Reshaping a nanobody against a bacterial HPt domain

The starting design was a nanobody modelled against the largely helical face of a histidine-containing phosphotransfer (HPt) domain protein from Lachnospiraceae.

Target: MSELLDKCKAYGADVTGAMERFMDDEELYEMCLEQFADDPGFAGLEKAVGEKQYKEAFEHAHALKGVAGNLGLTPLFEAVCELVEPLRAEDYSNIDAEYARIEEERERLNKLIGR

Starting nanobody: EVQLVESGGGQVETGGSLRLSCQASGSTSSIKLTAWFRQRPGKEREFVATIDAGTNKPTYGSSVKGRFTISRDNAKSTVYLQMNSLKPEDTAVYYCYAFTNSGVSWGQGTQVTVSS

In silico complex, binder last:
């Protein structure tokens, strides 16, 4: 449905780049968006950050970054990058704030797909 | 990185059956979803079926629903497409596709030819 793609554009997604990867198949793209919204990496990241397990947090965040990039979800991708790079550098001074940004973008993703 | 190799294509009469295989190698734990696409002569590639890596939930294109079944063998890192009640319009190159956390991957394709 072009309605989904219009919502993605309004969200700020790189729809053109994403659709190239999905052979212009909107149904496949929607299924992958729904799968990503349920990605266990979100819960894993939340738990790892809350328990200050920052190596584990990095692994979850890094995987989420890849999927968000493949789906063209630019705002979420950027929020995840803002956490990934400090974690890679072992700079934990702002982790809670950086994680909070990802939760905001996750909520926007959930609204995007009707949840 | 994930590599995909299709097999099982061939020639079959109308009404016949074929089973395609897509074997994955490399970082196969990163696969989120595997799909089959096909390209019929003179047409763009089109969606055939998917299988979710976590739930094994299948989805089908309307032209193949009820005739094709997608399934998975985790031990062999292989996804299957069982094609029954084949028709001449199913003649195509069939491609395996994987969506992963590090990128997308395509196989080289396997030819399926359905004769009248």
């Amino acid at each position: 449905m072009s309605e989904l793609l219009d919502k993605c554009k309004a969200y700020g997604a790189d729809v053109t780049g994403a659709m190239e990867r999905f052979m212009d198949d909107e149904e496949l793209y929607e299924m992958c968006l729904e799968q990503f919204a349920d990605d266990p990496g979100f819960a894993g990241l939340e738990k790892a950050v809350g328990e200050k397990q920052y190596k584990e947090a990095f692994e979850h965040a890094h995987a989420l970054k890849g999927v968000a990039g493949n789906l063209g979800l630019t705002p979420l991708f950027e929020a995840v990058c803002e956490l990934v790079e400090p974690l890679r550098a072992e700079d934990y001074s702002n982790i809670d704030a950086e994680y909070a940004r990802i939760e905001e973008e996750r909520e926007r993703l959930n609204k995007l797909i009707g949840r | 990185e994930v590599q995909l190799v299709e097999s099982g294509g061939g020639q079959v009469e109308t009404g016949g059956s074929l089973r395609l295989s897509c074997q994955a190698s490399g970082s196969t734990s990163s696969i989120k979803l595997t799909a089959w696409f096909r390209q019929r002569p003179g047409k763009e590639r089109e969606f055939v079926a998917t299988i979710d890596a976590g739930t094994n939930k299948p989805t089908y294109g309307s032209s193949v629903k009820g005739r094709f079944t997608i399934s998975r063998d985790n031990a062999k890192s292989t996804v299957y497409l069982q094609m029954n009640s084949l028709k001449p319009e199913d003649t195509a190159v069939y491609y395996c596709y994987a969506f992963t956390n590090s990128g997308v991957s395509w196989g080289q394709g396997t030819q399926v030819t359905v004769s009248s």

Numbering is sequential along each chain, without an antibody scheme. The nanobody's CDR3 placed Phe99 among target Phe22, Cys32, Val67, Asn70 and Leu71, while Lys32 in CDR1 formed a salt bridge with target Asp39. Framework residues covered target Met23, Leu28 and Met31. All structures and binding outcomes here were computed, and none was measured. Each step changed the best nanobody so far, called the template.

Step 1 combined Leu33Ser, Phe99Met and Gly103Thr. Besides the well-surrounded Phe99, Leu33 had grazed target Leu28, Cys32 and Gln35, and Gly103 target Asn70. In a word, the prediction was worse. No reliable pose emerged. Losing the aromatic ring may have mattered, but the three changes could not be separated.

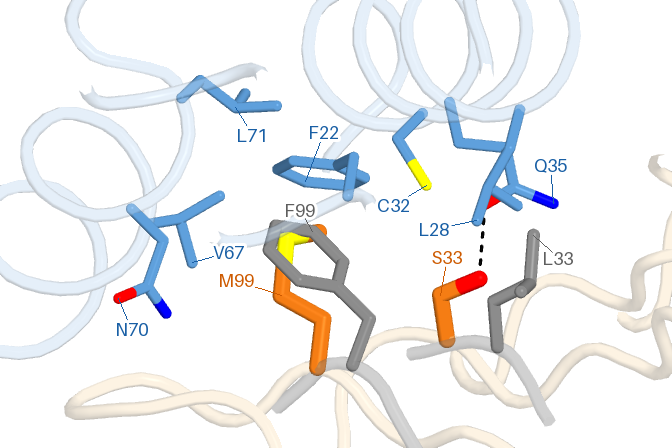
Phe99Met and Leu33Ser near target Phe22, Leu28 and Cys32, with old side chains gray, new ones orange and target residues blue. The close-ups each come from a single predicted structure, whose polar contacts are dashed; a bond that most other predictions lack is treated as absent in the text.

Step 2 paired Tyr97Trp with Phe99Arg in CDR3. Tyr97 had rested on target Leu28 and hydrogen-bonded to the backbone of target Arg21. Modelled with the target, the variant seemed a weaker binder. Its placement was uncertain; a charge in the mostly nonpolar surroundings of Phe99 was a plausible cost.

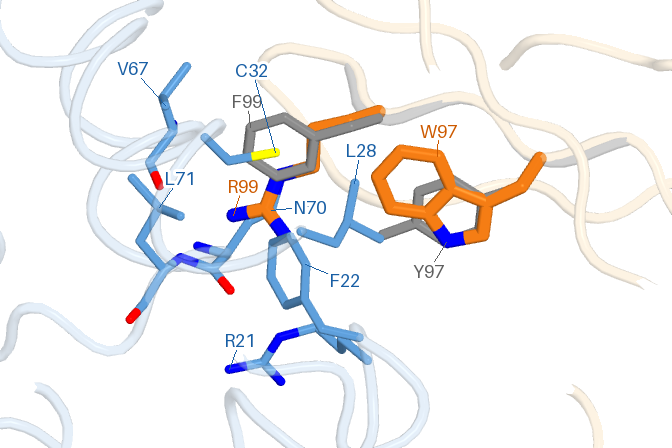
Phe99Arg and Tyr97Trp, overlaid on the earlier pose, near target Arg21, Phe22 and Leu28.

Step 3 made Lys32Leu, replacing the lysine that paired with target Asp39 and lay against target Val67. The change shifted predicted binding unfavorably. The model gave no dependable pose, perhaps because leucine could not supply the salt bridge.

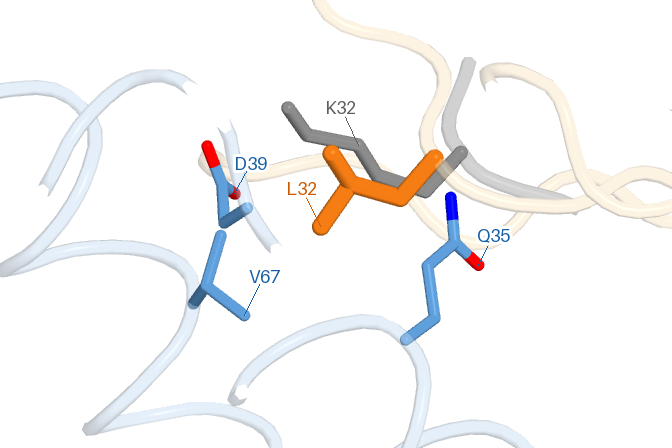
Lys32Leu beside target Gln35, Asp39 and Val67.

Step 4 replaced the same lysine through Lys32Phe. Against the template, it likely tied on predicted binding, and the lysine stayed. The ring lay against target Gln35, Phe36 and Val67, and binder Asn101 reached target Gly66. This packing may have offset the missing charge.

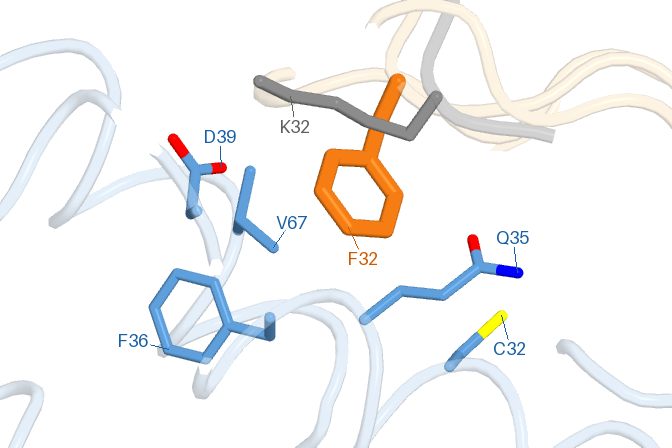
Lys32Phe beside target Gln35, Phe36, Asp39 and Val67.

Step 5 made Val104His in CDR3, where valine had only brushed target Arg21. The variant was expected to bind more avidly and became the template. Histidine packed against target Arg21 and Phe22 and hydrogen-bonded to the Arg21 backbone. A compact polar ring could do both jobs, apparently outweighing the loss of binder Thr100's backbone hydrogen bond to target Asn70.

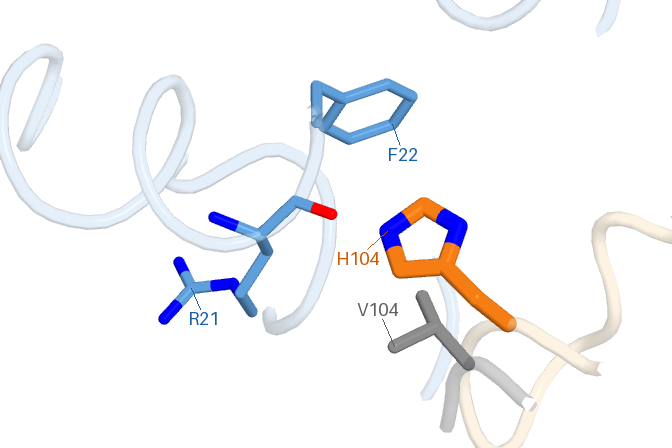
Val104His beside target Arg21 and Phe22.

Step 6 combined Ala53Val, Thr55Asn and Asn101Thr. The first two positions, in CDR2, had no consistent target contact, while Asn101 touched target Ala63. The computed verdict was better, and all three were carried forward. Thr101 contacted target Ala63 and Val67, and its backbone hydrogen-bonded to target Asn70; binder Lys32 also packed on target Val67. Positions 53 and 55 stayed clear, so threonine was the most visible contributor, though not an isolated one.

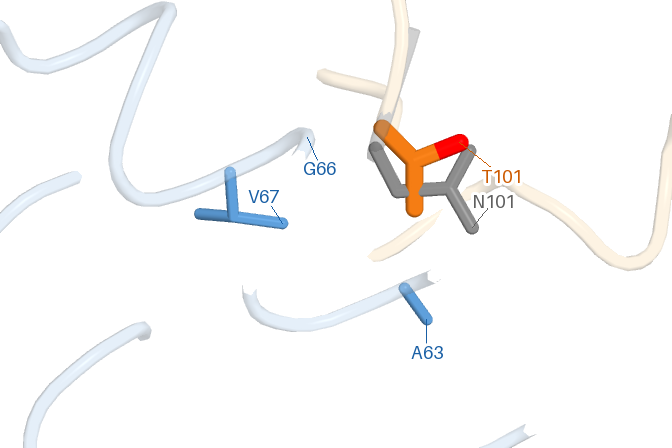
Asn101Thr beside target Ala63, Gly66 and Val67.

Step 7 made Asp52Asn in CDR2, where aspartate had lightly touched target Gln35. In the modelled complex, the variant appeared to bind more weakly. Asparagine packed against that glutamine, but a salt bridge between binder Arg45 and target Asp25 disappeared. The local contacts did not explain the decline.

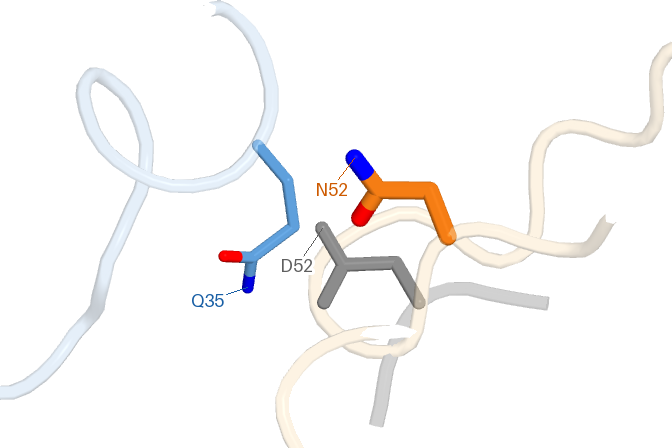
Asp52Asn beside target Gln35.

Step 8 made Pro58Leu at a CDR2 position without steady target contact. It shifted predicted binding favorably and was kept. Leucine also stayed off the target, but binder Lys32 and Asp52 now packed against target Gln35. Removing proline's backbone constraint may have let the loops settle differently.

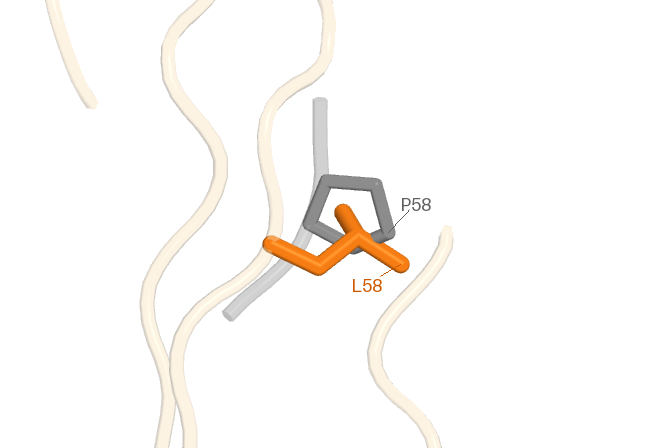
Pro58Leu, with no target residue close enough to be drawn.

Step 9 paired Leu33Phe with Thr101Phe. Leu33 had rested on target Met31 and Gln35, and Thr101 on target Ala63. Against the template, the pair lost heavily on predicted binding. No credible pose was found; either ring might have crowded the helical surface.

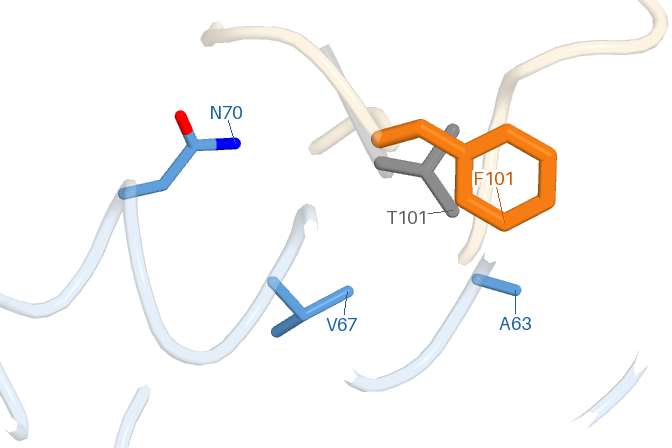
Thr101Phe near target Ala63, Val67 and Asn70.

Step 10 made Lys32Met, removing a lysine that touched target Gln35 and Val67 and paired with target Asp39. The variant was expected to bind far less avidly. Methionine packed against these residues and target Phe36, with a backbone hydrogen bond to Gln35, and binder His104 gained packing on target Arg21. The lost salt bridge was the likely cost, although the contacts did not show why phenylalanine had been tolerated in an earlier template.

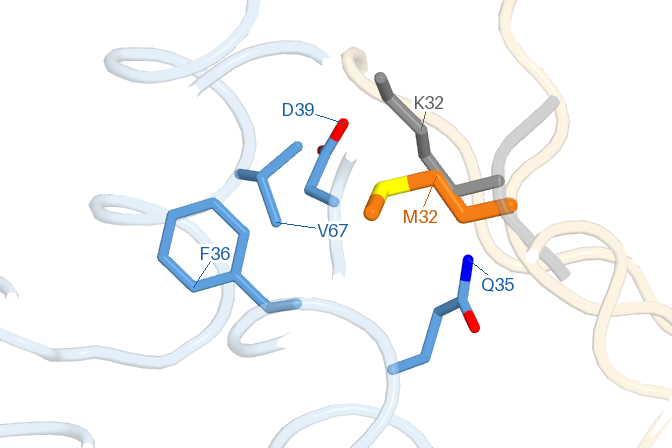
Lys32Met beside target Gln35, Phe36, Asp39 and Val67.

Step 11 made Leu33Tyr alone, at the CDR1 position facing target Met31 and Gln35. The prediction, in brief, was much worse. The variant had no trustworthy pose. Together with step 9, this suggested too little room for an aromatic ring.

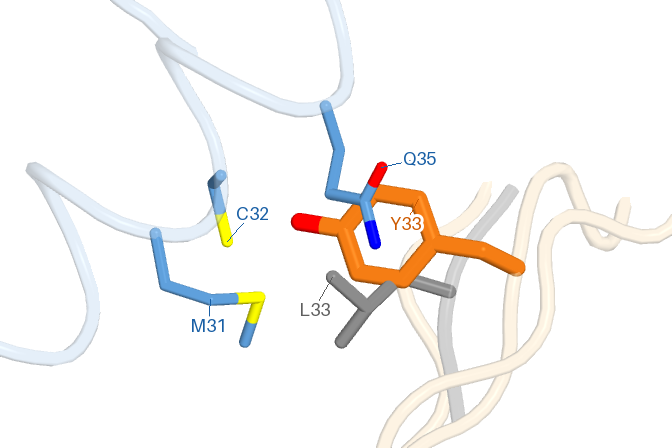
Leu33Tyr near target Met31, Cys32 and Gln35.

Step 12 combined Asp52Leu, Tyr97Phe and Gly103Arg. The old residues had met target Gln35, Leu28 and, faintly, Asn70, respectively. The modelled variant seemed a far weaker binder. With no settled pose, the lost polar groups could not be weighed against the added bulk at position 103.

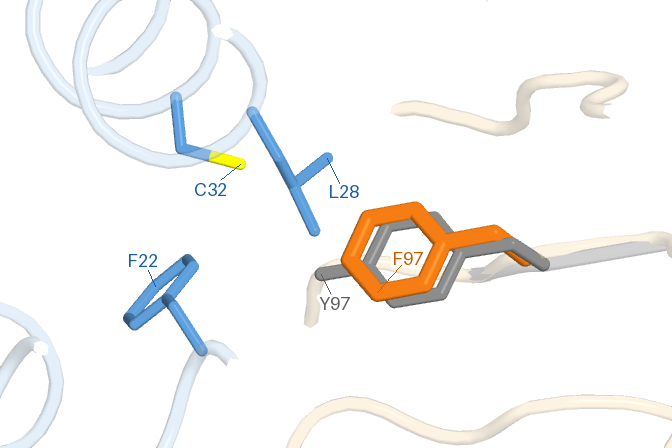
Tyr97Phe near target Phe22, Leu28 and Cys32.

Step 13 returned to Lys32Leu in the current template, whose lysine contacted target Gln35, Asp39 and Val67. Predicted binding shifted sharply for the worse. Leucine still touched target Asp39 and Val67, but offered the carboxylate no countercharge, again pointing to the salt bridge's value.

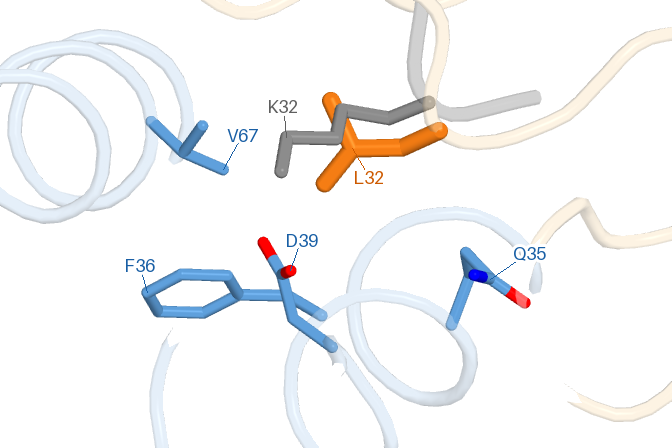
Lys32Leu beside target Gln35, Phe36, Asp39 and Val67.

Step 14 combined Asp52Glu, Gly54Ala and Gly103Ala. Asp52 had packed on target Gln35, while the glycines skimmed target Pro40 and Asn70, respectively. The trio likely lost to the template on computed binding, by a wide margin. Ala54 packed on target Pro40, but the longer Glu52 brought its charge near target Asp38, suggesting repulsion. Binder His104 also lost its hydrogen bond to target Arg21, although binder Thr100 regained one to target Asn70.

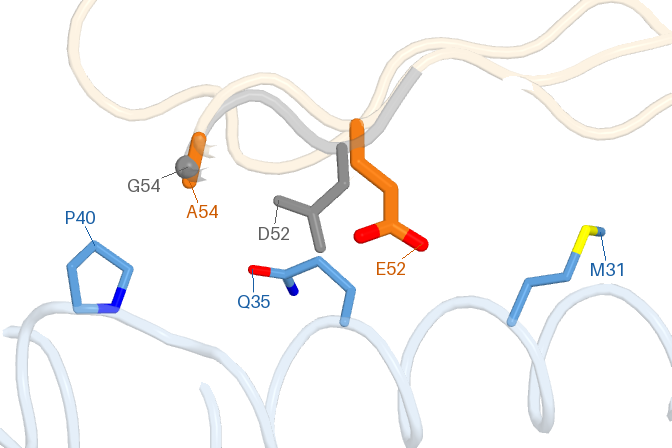
Asp52Glu and Gly54Ala near target Met31, Gln35 and Pro40.

Step 15 combined Lys32Leu, Thr101Arg and His104Val. These replaced the partners of target Asp39, of target Ala63, and of target Arg21 and Phe22, respectively. The variant was predicted to bind much less avidly. Arg101 took over the salt bridge to target Asp39, while Leu32 touched only target Val67 and Val104 scarcely reached target Arg21. The relocated charge apparently could not rescue two changes already disfavored singly.

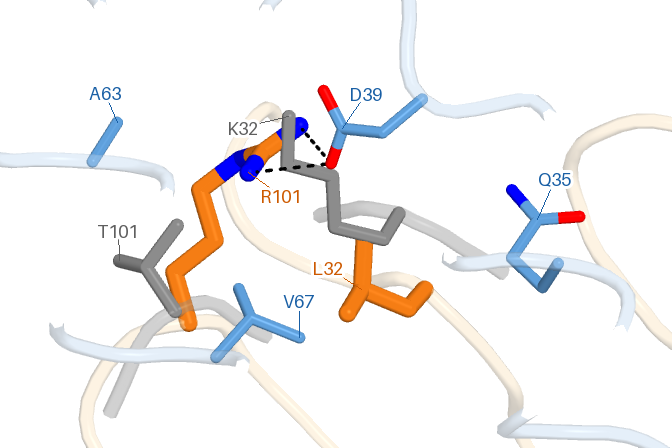
Thr101Arg and Lys32Leu near target Asp39, Ala63 and Val67.

Step 16 made Thr101Asp at the position resting on target Ala63. The predicted result, in a word, was worse. Aspartate kept that contact, but a carboxylate was probably a poor match for alanine's nonpolar surface.

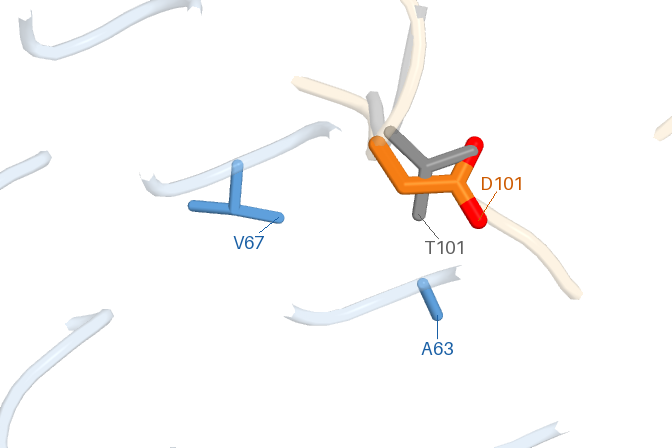
Thr101Asp beside target Ala63 and Val67.

Step 17 paired Phe99Tyr with Thr101Gly. Phe99 had lain among target Phe22, Cys32, Val67, Asn70 and Leu71, and Thr101 against target Ala63. Modelled in complex, the variant seemed a stronger binder and became the template. Tyr99 kept only target Phe22 and Cys32, while the Gly101 backbone hydrogen-bonded to target Asn70. Binder Ser102 reached target Gly66, Thr59 met target Met31, and Lys32 traded some packing for a backbone hydrogen bond to target Gln35. Glycine's flexibility may have reseated the loop, but neither change was tested alone.

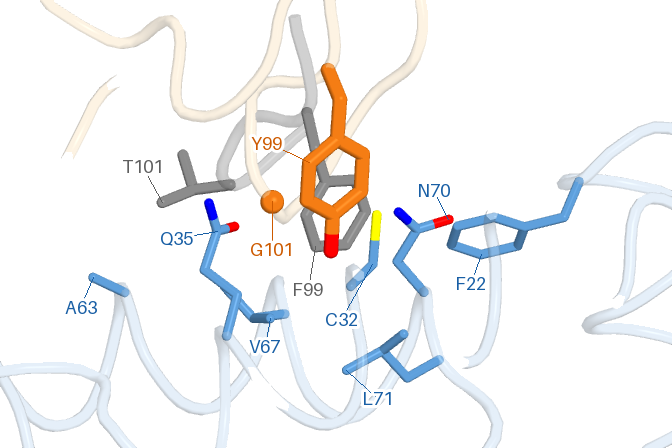
Phe99Tyr and Thr101Gly near target Phe22, Cys32, Ala63 and Asn70.

Step 18 combined Asp52Gln, Gly103Gln and His104Trp. Asp52 had hydrogen-bonded to target Gln35, Gly103 had grazed target Asn70, and His104 had packed on target Arg21 and Phe22 while hydrogen-bonding to Asn70. The changes shifted predicted binding strongly downward. Both glutamines made little or no contact, and Trp104 lay against target Phe22, Met23 and Leu28. The new nonpolar packing probably did not repay the lost hydrogen bonds.

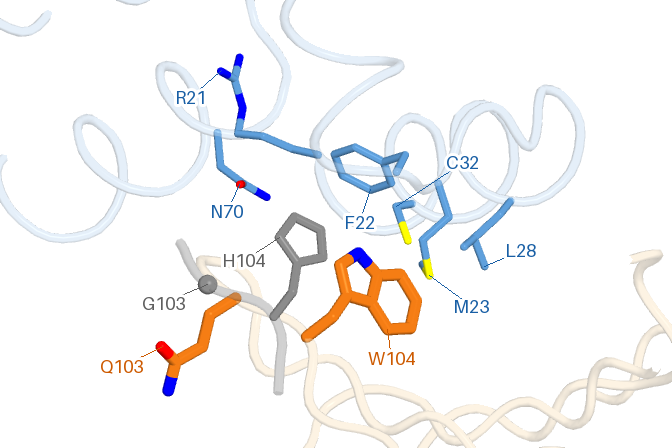
His104Trp and Gly103Gln near target Arg21, Phe22, Met23 and Asn70.

Step 19 combined Thr50Gln, Tyr99His and Ser102Arg. Thr50 had brushed target Met31, Tyr99 had packed on target Phe22 and Cys32, and Ser102 on target Gly66. Against the template, the variant lost badly on predicted binding. Its pose was unresolved; a more polar ring at position 99 or a bulky arginine against the helix could each have contributed.

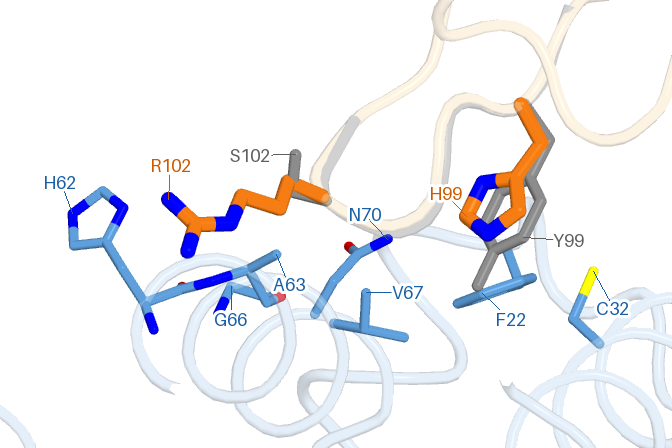
Tyr99His and Ser102Arg, overlaid on the earlier pose, near target Phe22, Cys32 and Gly66.

The best design came from step 17 and carried Ala53Val, Thr55Asn, Pro58Leu, Phe99Tyr, Asn101Gly and Val104His. It was predicted to bind far better than the start, with a confidently modelled interface.

Final nanobody: EVQLVESGGGQVETGGSLRLSCQASGSTSSIKLTAWFRQRPGKEREFVATIDVGNNKLTYGSSVKGRFTISRDNAKSTVYLQMNSLKPEDTAVYYCYAYTGSGHSWGQGTQVTVSS

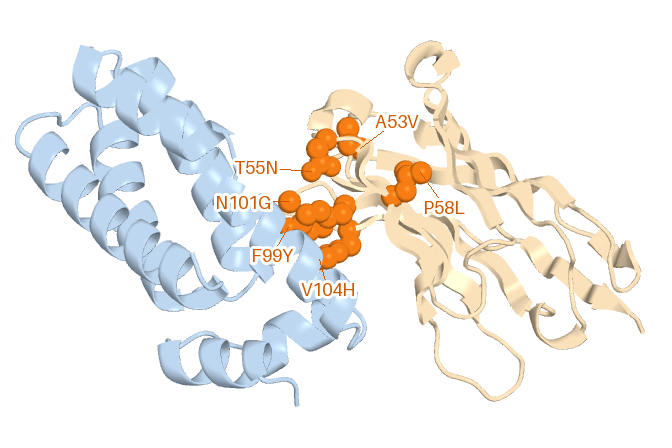
The final complex, with the target pale blue, the binder pale orange and side chains that differ from the start as orange spheres.

For this target, the predictions favored a nonpolar center with well-placed polar partners around it. The binder's Phe or Tyr at 99 covered target Phe22 and Cys32, its Leu33, Phe37 and Tyr97 covered target Leu28, and its Arg45 and Trp106 covered target Met23. Around these, the models preferred lysine at 32 for target Asp39, a short aspartate at 52 for target Gln35, and histidine at 104 for target Arg21, Phe22 and Asn70. Small, uncharged residues suited binder positions 101 to 103, and leucine outperformed proline at 58 without touching the target.

The predictions disfavored aliphatic replacements for binder Lys32, aromatic rings at 33, a negative charge at 101 and asparagine at 52. Longer side chains at 52, added bulk at 101 to 103, and Met, Arg or His at 99 also fared poorly, though only in combination with other changes.